# Nanobody mutations against an mRNA interferase

The nanobody covers a helical face of its target, an mRNA interferase from an Actinomycetota bacterium, together with the adjoining C-terminal tail. This surface mixes charged and hydrophobic side chains. All structures, and every gain, loss or tie described here, are computed rather than measured.

Target: MIYRRQVWLVSLDEETIGREQSGTRPALVLSNNDFNSRSNSGLVVIIPITTSIRPMASHVPVKQPEGGLMYDSSIMCEQVKSISTERLIRPFGTVSEATIGKVEEIISVLLELPF

Starting nanobody: EVQLQASGGGLVQAGGSLRLSCAASGRTESIAITAWFRQAPGKEREFVTAIGWALGRTSYTDSVKGRFTISRDNAKNTVYLEMNSLKPEDTAVYYCATRGGGSTYGPTDPGGWDYWGQGTQVTVSS

Predicted starting complex, target first:
Amino acid sequence: MIYRRQVWLVSLDEETIGREQSGTRPALVLSNNDFNSRSNSGLVVIIPITTSIRPMASHVPVKQPEGGLMYDSSIMCEQVKSISTERLIRPFGTVSEATIGKVEEIISVLLELPF
Amino acid sequence: EVQLQASGGGLVQAGGSLRLSCAASGRTESIAITAWFRQAPGKEREFVTAIGWALGRTSYTDSVKGRFTISRDNAKNTVYLEMNSLKPEDTAVYYCATRGGGSTYGPTDPGGWDYWGQGTQVTVSS
Repeated sequence: MIYRRQVWLVSLDEETIGREQSGTRPALVLSNNDFNSRSNSGLVVIIPITTSIRPMASHVPVKQPEGGLMYDSSIMCEQVKSISTERLIRPFGTVSEATIGKVEEIISVLLELPF
Repeated sequence: EVQLQASGGGLVQAGGSLRLSCAASGRTESIAITAWFRQAPGKEREFVTAIGWALGRTSYTDSVKGRFTISRDNAKNTVYLEMNSLKPEDTAVYYCATRGGGSTYGPTDPGGWDYWGQGTQVTVSS
């Protein structure tokens, strides 16, 4: 099952453009458990994770082994996207509540949501 | 796992100022947001203000906007509440609380907060 705060290996290969992340890489599941458990959409909302550490305010650092990550990484909140659940390959682990809370704060700013 | 020490309360005349501190210890890496709540005699505990630890985004209840300022010093794991232009209606026990992310509670609901300090009394006389 797909749960919020999980890190999954995902395939993002097709039709990426510009600074969009491509290839097979870890991603954080951000969509809630009720949405993820319902199969009628076949979609999940994720945030790609990179080992290319950059000083960006929209990135949340995650130190290995959090989330089952093998390397120190960054969650790139500005690249939040919906993908097909068929792109999900296998789960790695789960990030902490503190990490998801930081992601939520950044997402709230990016999308002008209440805080 | 997280211990919170609230301090800085006291007795002050209307129009005065106080600065509250909330020092966190223990597993402080679990903290994403710190808030202040207050509880006046005979009333329910109510949300006052909150600050996020990633970007320092703040929110305030309407009755304190422009008078109260929340700030953080992440190096010291401490959150401050500067209270200015105090009114008798601000009299309450002030509690700090922390949480992680992923809560299903509304942000102002006390039930969504994981750890609480013991509170500090603020009394504003006319």

Numbering is sequential along each chain and follows no antibody scheme. Each candidate mutates the working design, the best so far, and is compared with it.

## Glycine 52 to tryptophan, arginine 57 to histidine

In the binder's CDR2, Gly52 grazes target Glu105 and Phe115, while Arg57 lies against both and hydrogen-bonds to Glu105, Ser108 and Leu113. Predicted binding is reduced, and no reliable pose emerges. Tryptophan may crowd the interface, and histidine lacks arginine's reach.

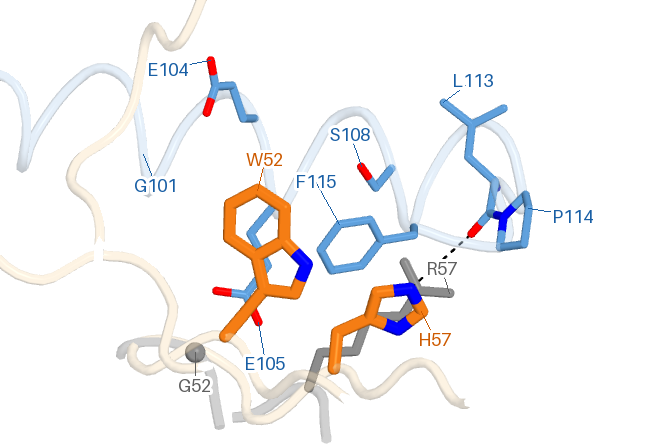
Arginine 57 to histidine and glycine 52 to tryptophan near target Glu105 and Phe115, with old side chains gray, new ones orange and target residues blue. Each close-up shows one of several predicted models, with close polar atoms joined by dashes; the discussion ignores those that don't recur across predictions.

## Serine 59 to tryptophan, glycine 101 to valine

Binder Ser59 brushes target Phe115, and binder Gly101, in CDR3, forms a backbone-to-backbone hydrogen bond with target Glu97. The pair is predicted to be damaging. Placement becomes uncertain, perhaps because valine hinders that close backbone approach.

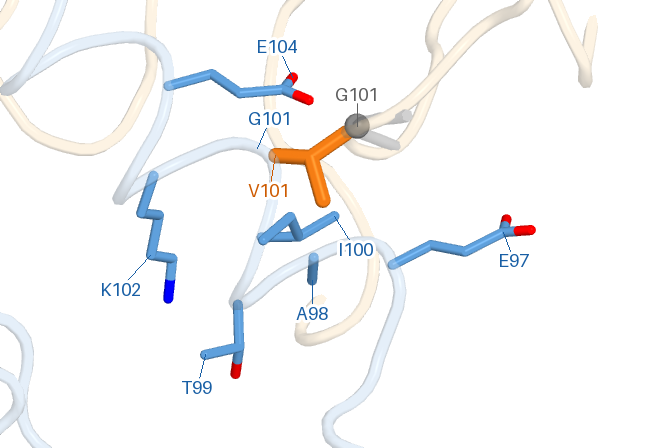
Glycine 101 to valine, overlaid on the earlier pose near target Glu97.

## Glutamate 29 to tryptophan, alanine 54 to tyrosine

Binder Glu29, in CDR1, skims target Ala98; binder Ala54 meets target Lys102 and bonds through its backbone to Glu105. Predicted binding is essentially unchanged, and the working design stays. Trp29 remains peripheral. Tyr54 adds contact with target Ile106, possibly offset by lost packing at binder Ala32 and Leu55.

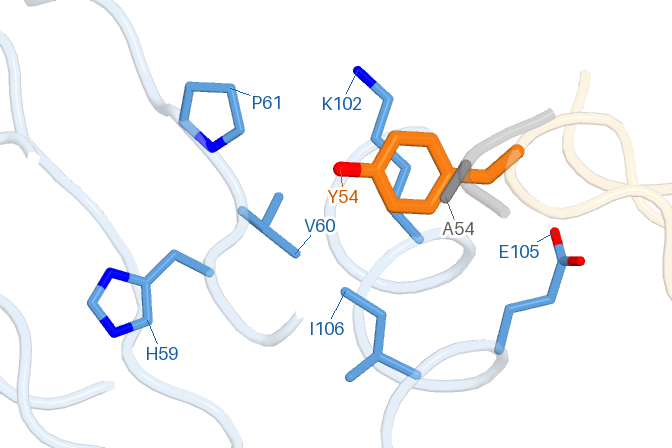
Alanine 54 to tyrosine beside target Lys102, Glu105 and Ile106.

## Leucine 55 to serine, serine 59 to threonine

Binder Leu55 rests on target Glu105, Ile106 and Val109, while binder Ser59 only grazes Phe115. Predicted affinity decreases, with no dependable pose. A small polar serine probably cannot replace leucine on this hydrophobic patch.

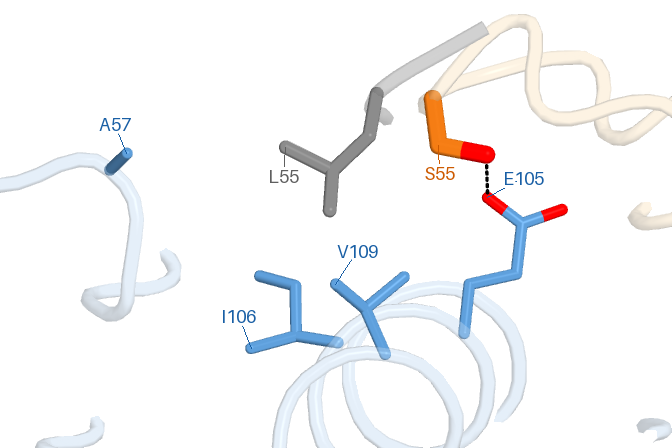
Leucine 55 to serine near target Ile106 and Val109.

## Isoleucine 33 to valine, glycine 102 to serine

Binder Ile33 contacts target Phe115, and the backbone of binder Gly102 hydrogen-bonds to target Glu104. Predicted binding is greatly improved, and this becomes the working design.

Val33 still reaches Phe115. Ser102 keeps the backbone bond and adds one from its hydroxyl, a good partner for a carboxylate. Binder Gly101 gains a further bond to target Glu97, and binder Asp114 no longer sits near that like charge. Better polar pairing plausibly explains the gain, although neither mutation is tested alone.

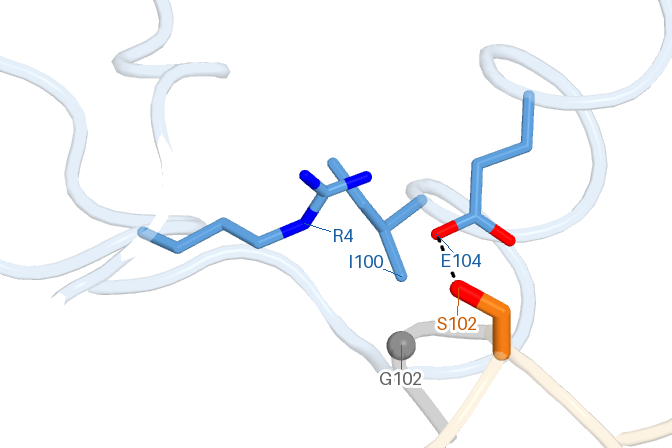
Glycine 102 to serine beside target Arg4, Ile100 and Glu104.

## Glycine 56 to serine, serine 59 to threonine

Binder Gly56 makes a backbone hydrogen bond to target Glu105, and binder Ser59 now lies against Phe115. The combination is predicted to be advantageous, and both mutations are carried forward.

Ser56 preserves its bond, while Thr59 both contacts Phe115 and hydrogen-bonds to its backbone, though that bond does not persist in later models. Binder Leu55 loses packing against Glu105. Threonine's methyl and hydroxyl may suit the terminal residue, and its success here points to Ser55 as the earlier liability.

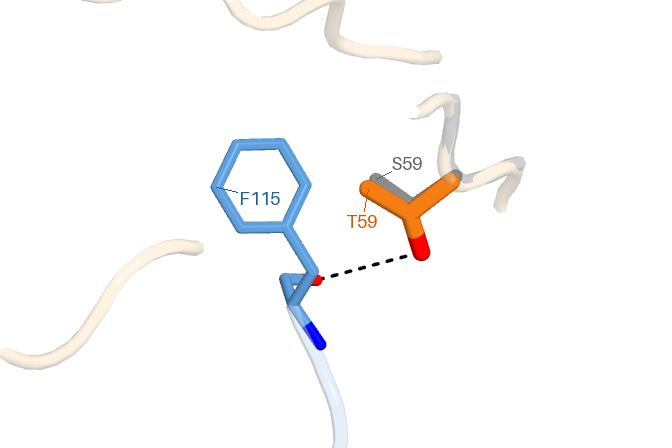
Serine 59 to threonine beside target Phe115.

## Serine 30 to glutamate, threonine 58 to alanine

Binder Ser30 lightly touches target Ala98, and binder Thr58 has no lasting target contact. This candidate is superior by the score and becomes the working design. Glu30 and Ala58 are just as peripheral, and binder Arg57 loses packing against target Ser108, so the contacts do not explain the gain.

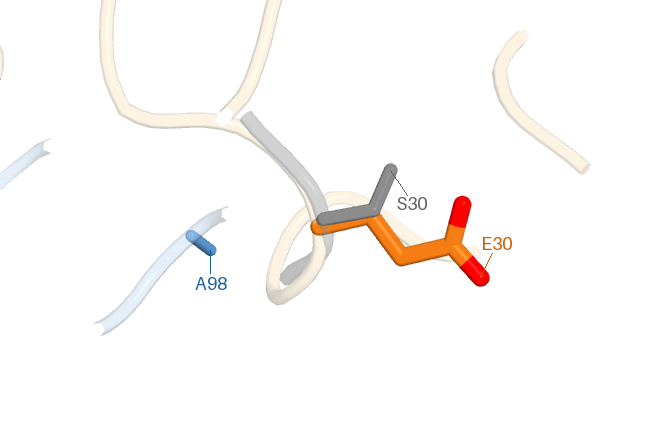
Serine 30 to glutamate near target Ala98.

## Arginine 57 to valine, glycine 101 to asparagine

Binder Arg57 spans target Glu105, Val109 and Phe115 and hydrogen-bonds to Ser108 and Leu113; binder Gly101 pairs with the Glu97 backbone. Predicted affinity decreases sharply, and the pose is unresolved. Valine cannot make arginine's side-chain bonds, and asparagine may not fit where glycine does.

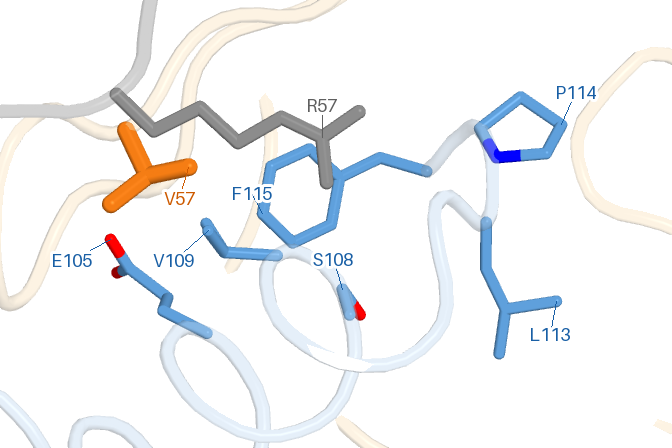
Arginine 57 to valine near target Ser108, Leu113 and Phe115.

## Serine 56 to threonine, glycine 101 to leucine

Binder Ser56 and Gly101 bond through their backbones to target Glu105 and Glu97, respectively. Predicted binding is greatly reduced. No trustworthy pose remains, but added bulk could displace either backbone from its partner.

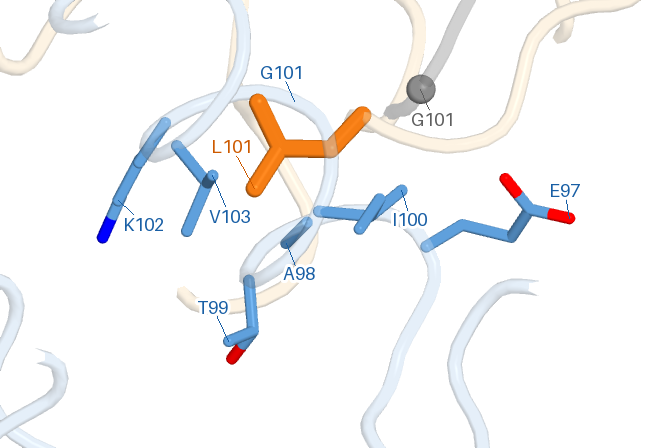
Glycine 101 to leucine, overlaid on the earlier pose near target Glu97 and Ile100.

## Tryptophan 53 to histidine, threonine 59 to tyrosine

Binder Trp53 offers a backbone hydrogen bond to target Glu105, and binder Thr59 rests on Phe115. The candidate is inferior by the score.

Both contacts survive, and binder Phe47 and Ala50 also reach Phe115. However, binder Arg57 loses its contact with Phe115 and its bonds to target Ser108. The larger tyrosine may rearrange packing around the tail at arginine's expense.

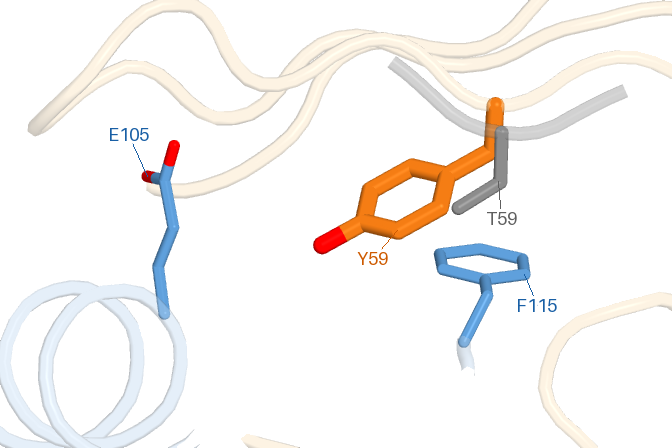
Threonine 59 to tyrosine near target Glu105 and Phe115.

## Alanine 32 to leucine, glycine 100 to tyrosine

Binder Ala32 sits against target Ala98 and Gly101; binder Gly100 skims the same residues and Glu97. These mutations are predicted to be severely damaging, leaving no reliable pose. Small target residues let the binder approach the helix closely here, probably leaving little room for larger side chains.

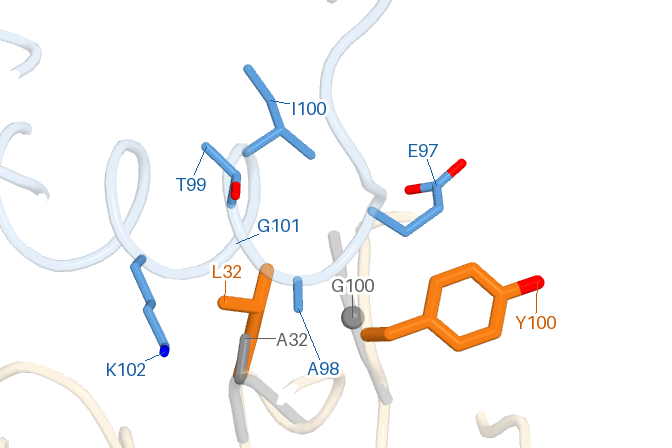
Alanine 32 to leucine and glycine 100 to tyrosine, overlaid on the earlier pose near target Ala98 and Gly101.

## Leucine 55 to phenylalanine, arginine 57 to isoleucine

Binder Leu55 covers target Ala57, Ile106 and Val109, while binder Arg57 links the helix to the tail. Predicted affinity decreases substantially.

Phe55 trades contact with Ile106 for Glu105. Ile57 retains the packing and the backbone bond to Glu105, but loses the bonds to target Ser108 and Leu113. Hydrophobic contact alone appears insufficient at position 57, though phenylalanine may share the blame.

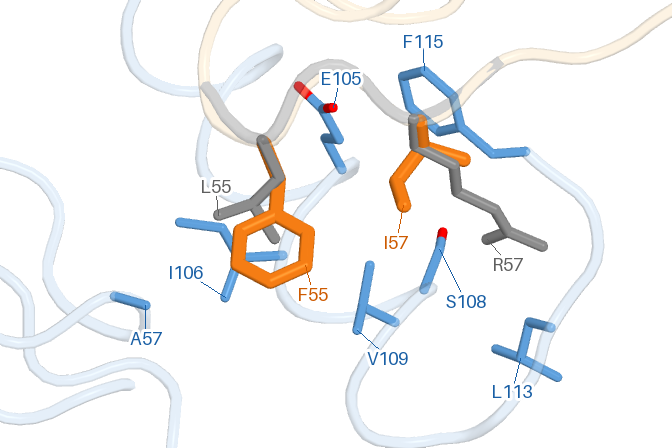
Arginine 57 to isoleucine and leucine 55 to phenylalanine near target Ile106, Ser108, Val109 and Leu113.

## Alanine 32 to valine, glycine 52 to alanine

Binder Ala32 faces target Ala98 and Gly101, and binder Gly52 grazes Glu105 and Phe115. Predicted binding is strongly reduced, with no settled placement. Even modest enlargement seems too much for at least one of these sites.

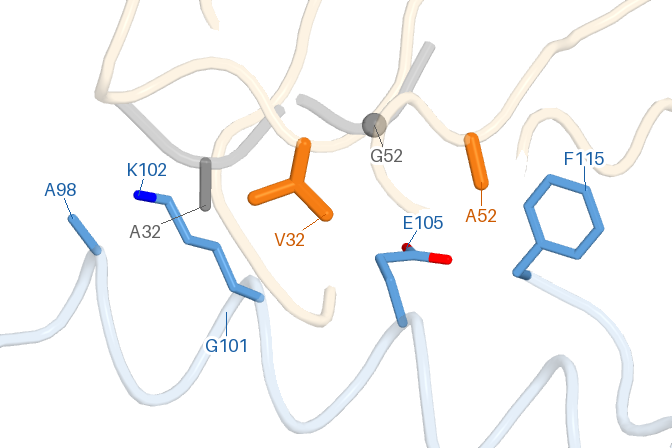
Alanine 32 to valine and glycine 52 to alanine near target Ala98, Gly101 and Glu105.

## Glycine 52 to methionine, glycine 101 to proline

Binder Gly52 lies near target Glu105, and binder Gly101 bonds to the Glu97 backbone. The pair is predicted to be highly damaging, and the pose is uncertain. Methionine may crowd CDR2, while proline restricts the backbone and has no amide hydrogen to donate.

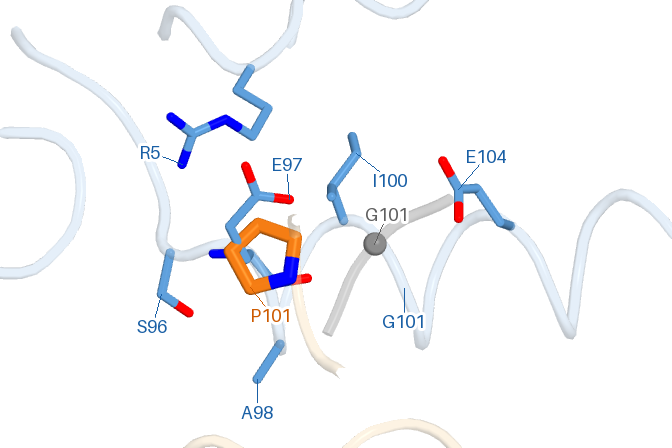
Glycine 101 to proline, overlaid on the earlier pose near target Ser96 and Glu97.

## Serine 56 to valine, threonine 59 to isoleucine

Binder Ser56 bonds through its backbone to target Glu105, and binder Thr59 contacts Phe115. Predicted affinity decreases steeply, without a credible pose. Both hydroxyls are lost, and valine, like threonine before it, brings branching that may distort the loop at position 56.

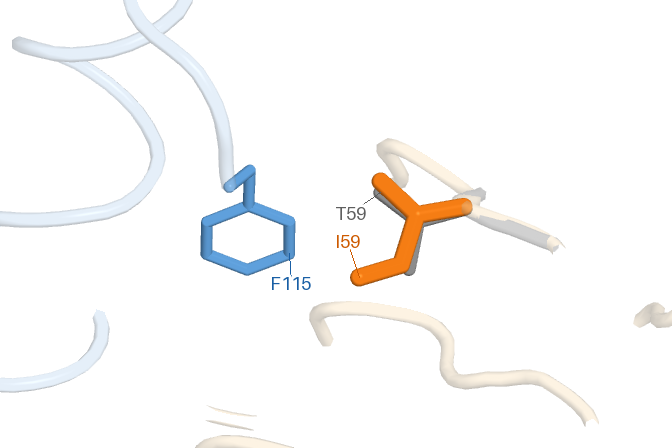
Threonine 59 to isoleucine, overlaid on the earlier pose near target Phe115.

## The final design

The best design carries Glu30, Val33, Ser56, Ala58, Thr59 and Ser102. Its predicted binding is greatly improved over the start, and its interface is modelled with confidence.

Final nanobody: EVQLQASGGGLVQAGGSLRLSCAASGRTEEIAVTAWFRQAPGKEREFVTAIGWALSRATYTDSVKGRFTISRDNAKNTVYLEMNSLKPEDTAVYYCATRGGSSTYGPTDPGGWDYWGQGTQVTVSS

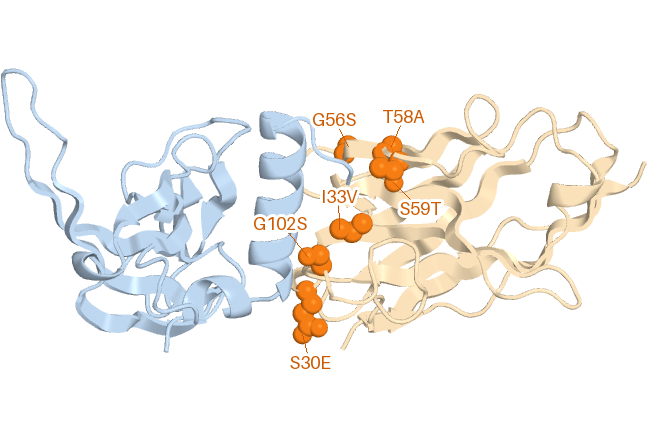
The final complex, with target pale blue, binder pale orange and side chains that differ from the start as orange spheres.

## What this target wants

The predictions favor a CDR2 whose backbone, from positions 53 to 57, hydrogen-bonds to target Glu105. Binder position 55 suits leucine, on the hydrophobic patch around target Ile106 and Val109. Position 57 suits arginine, long and polar enough to bond to target Ser108 and Leu113 while lying against Phe115. Small hydroxyl-bearing residues are favored at binder positions 56, 59 and 102: serine near target Glu105, threonine against Phe115 and serine bonding to Glu104.

The predictions also favor keeping binder Ala32, Gly52, Gly100 and Gly101 small, with the last pairing with the target Glu97 backbone. They disfavor replacing Arg57, branching at 56 and enlarging Thr59, whereas bulk at 29 and 54 appears tolerated without benefit. Because mutations come in pairs, each single-position preference remains an inference.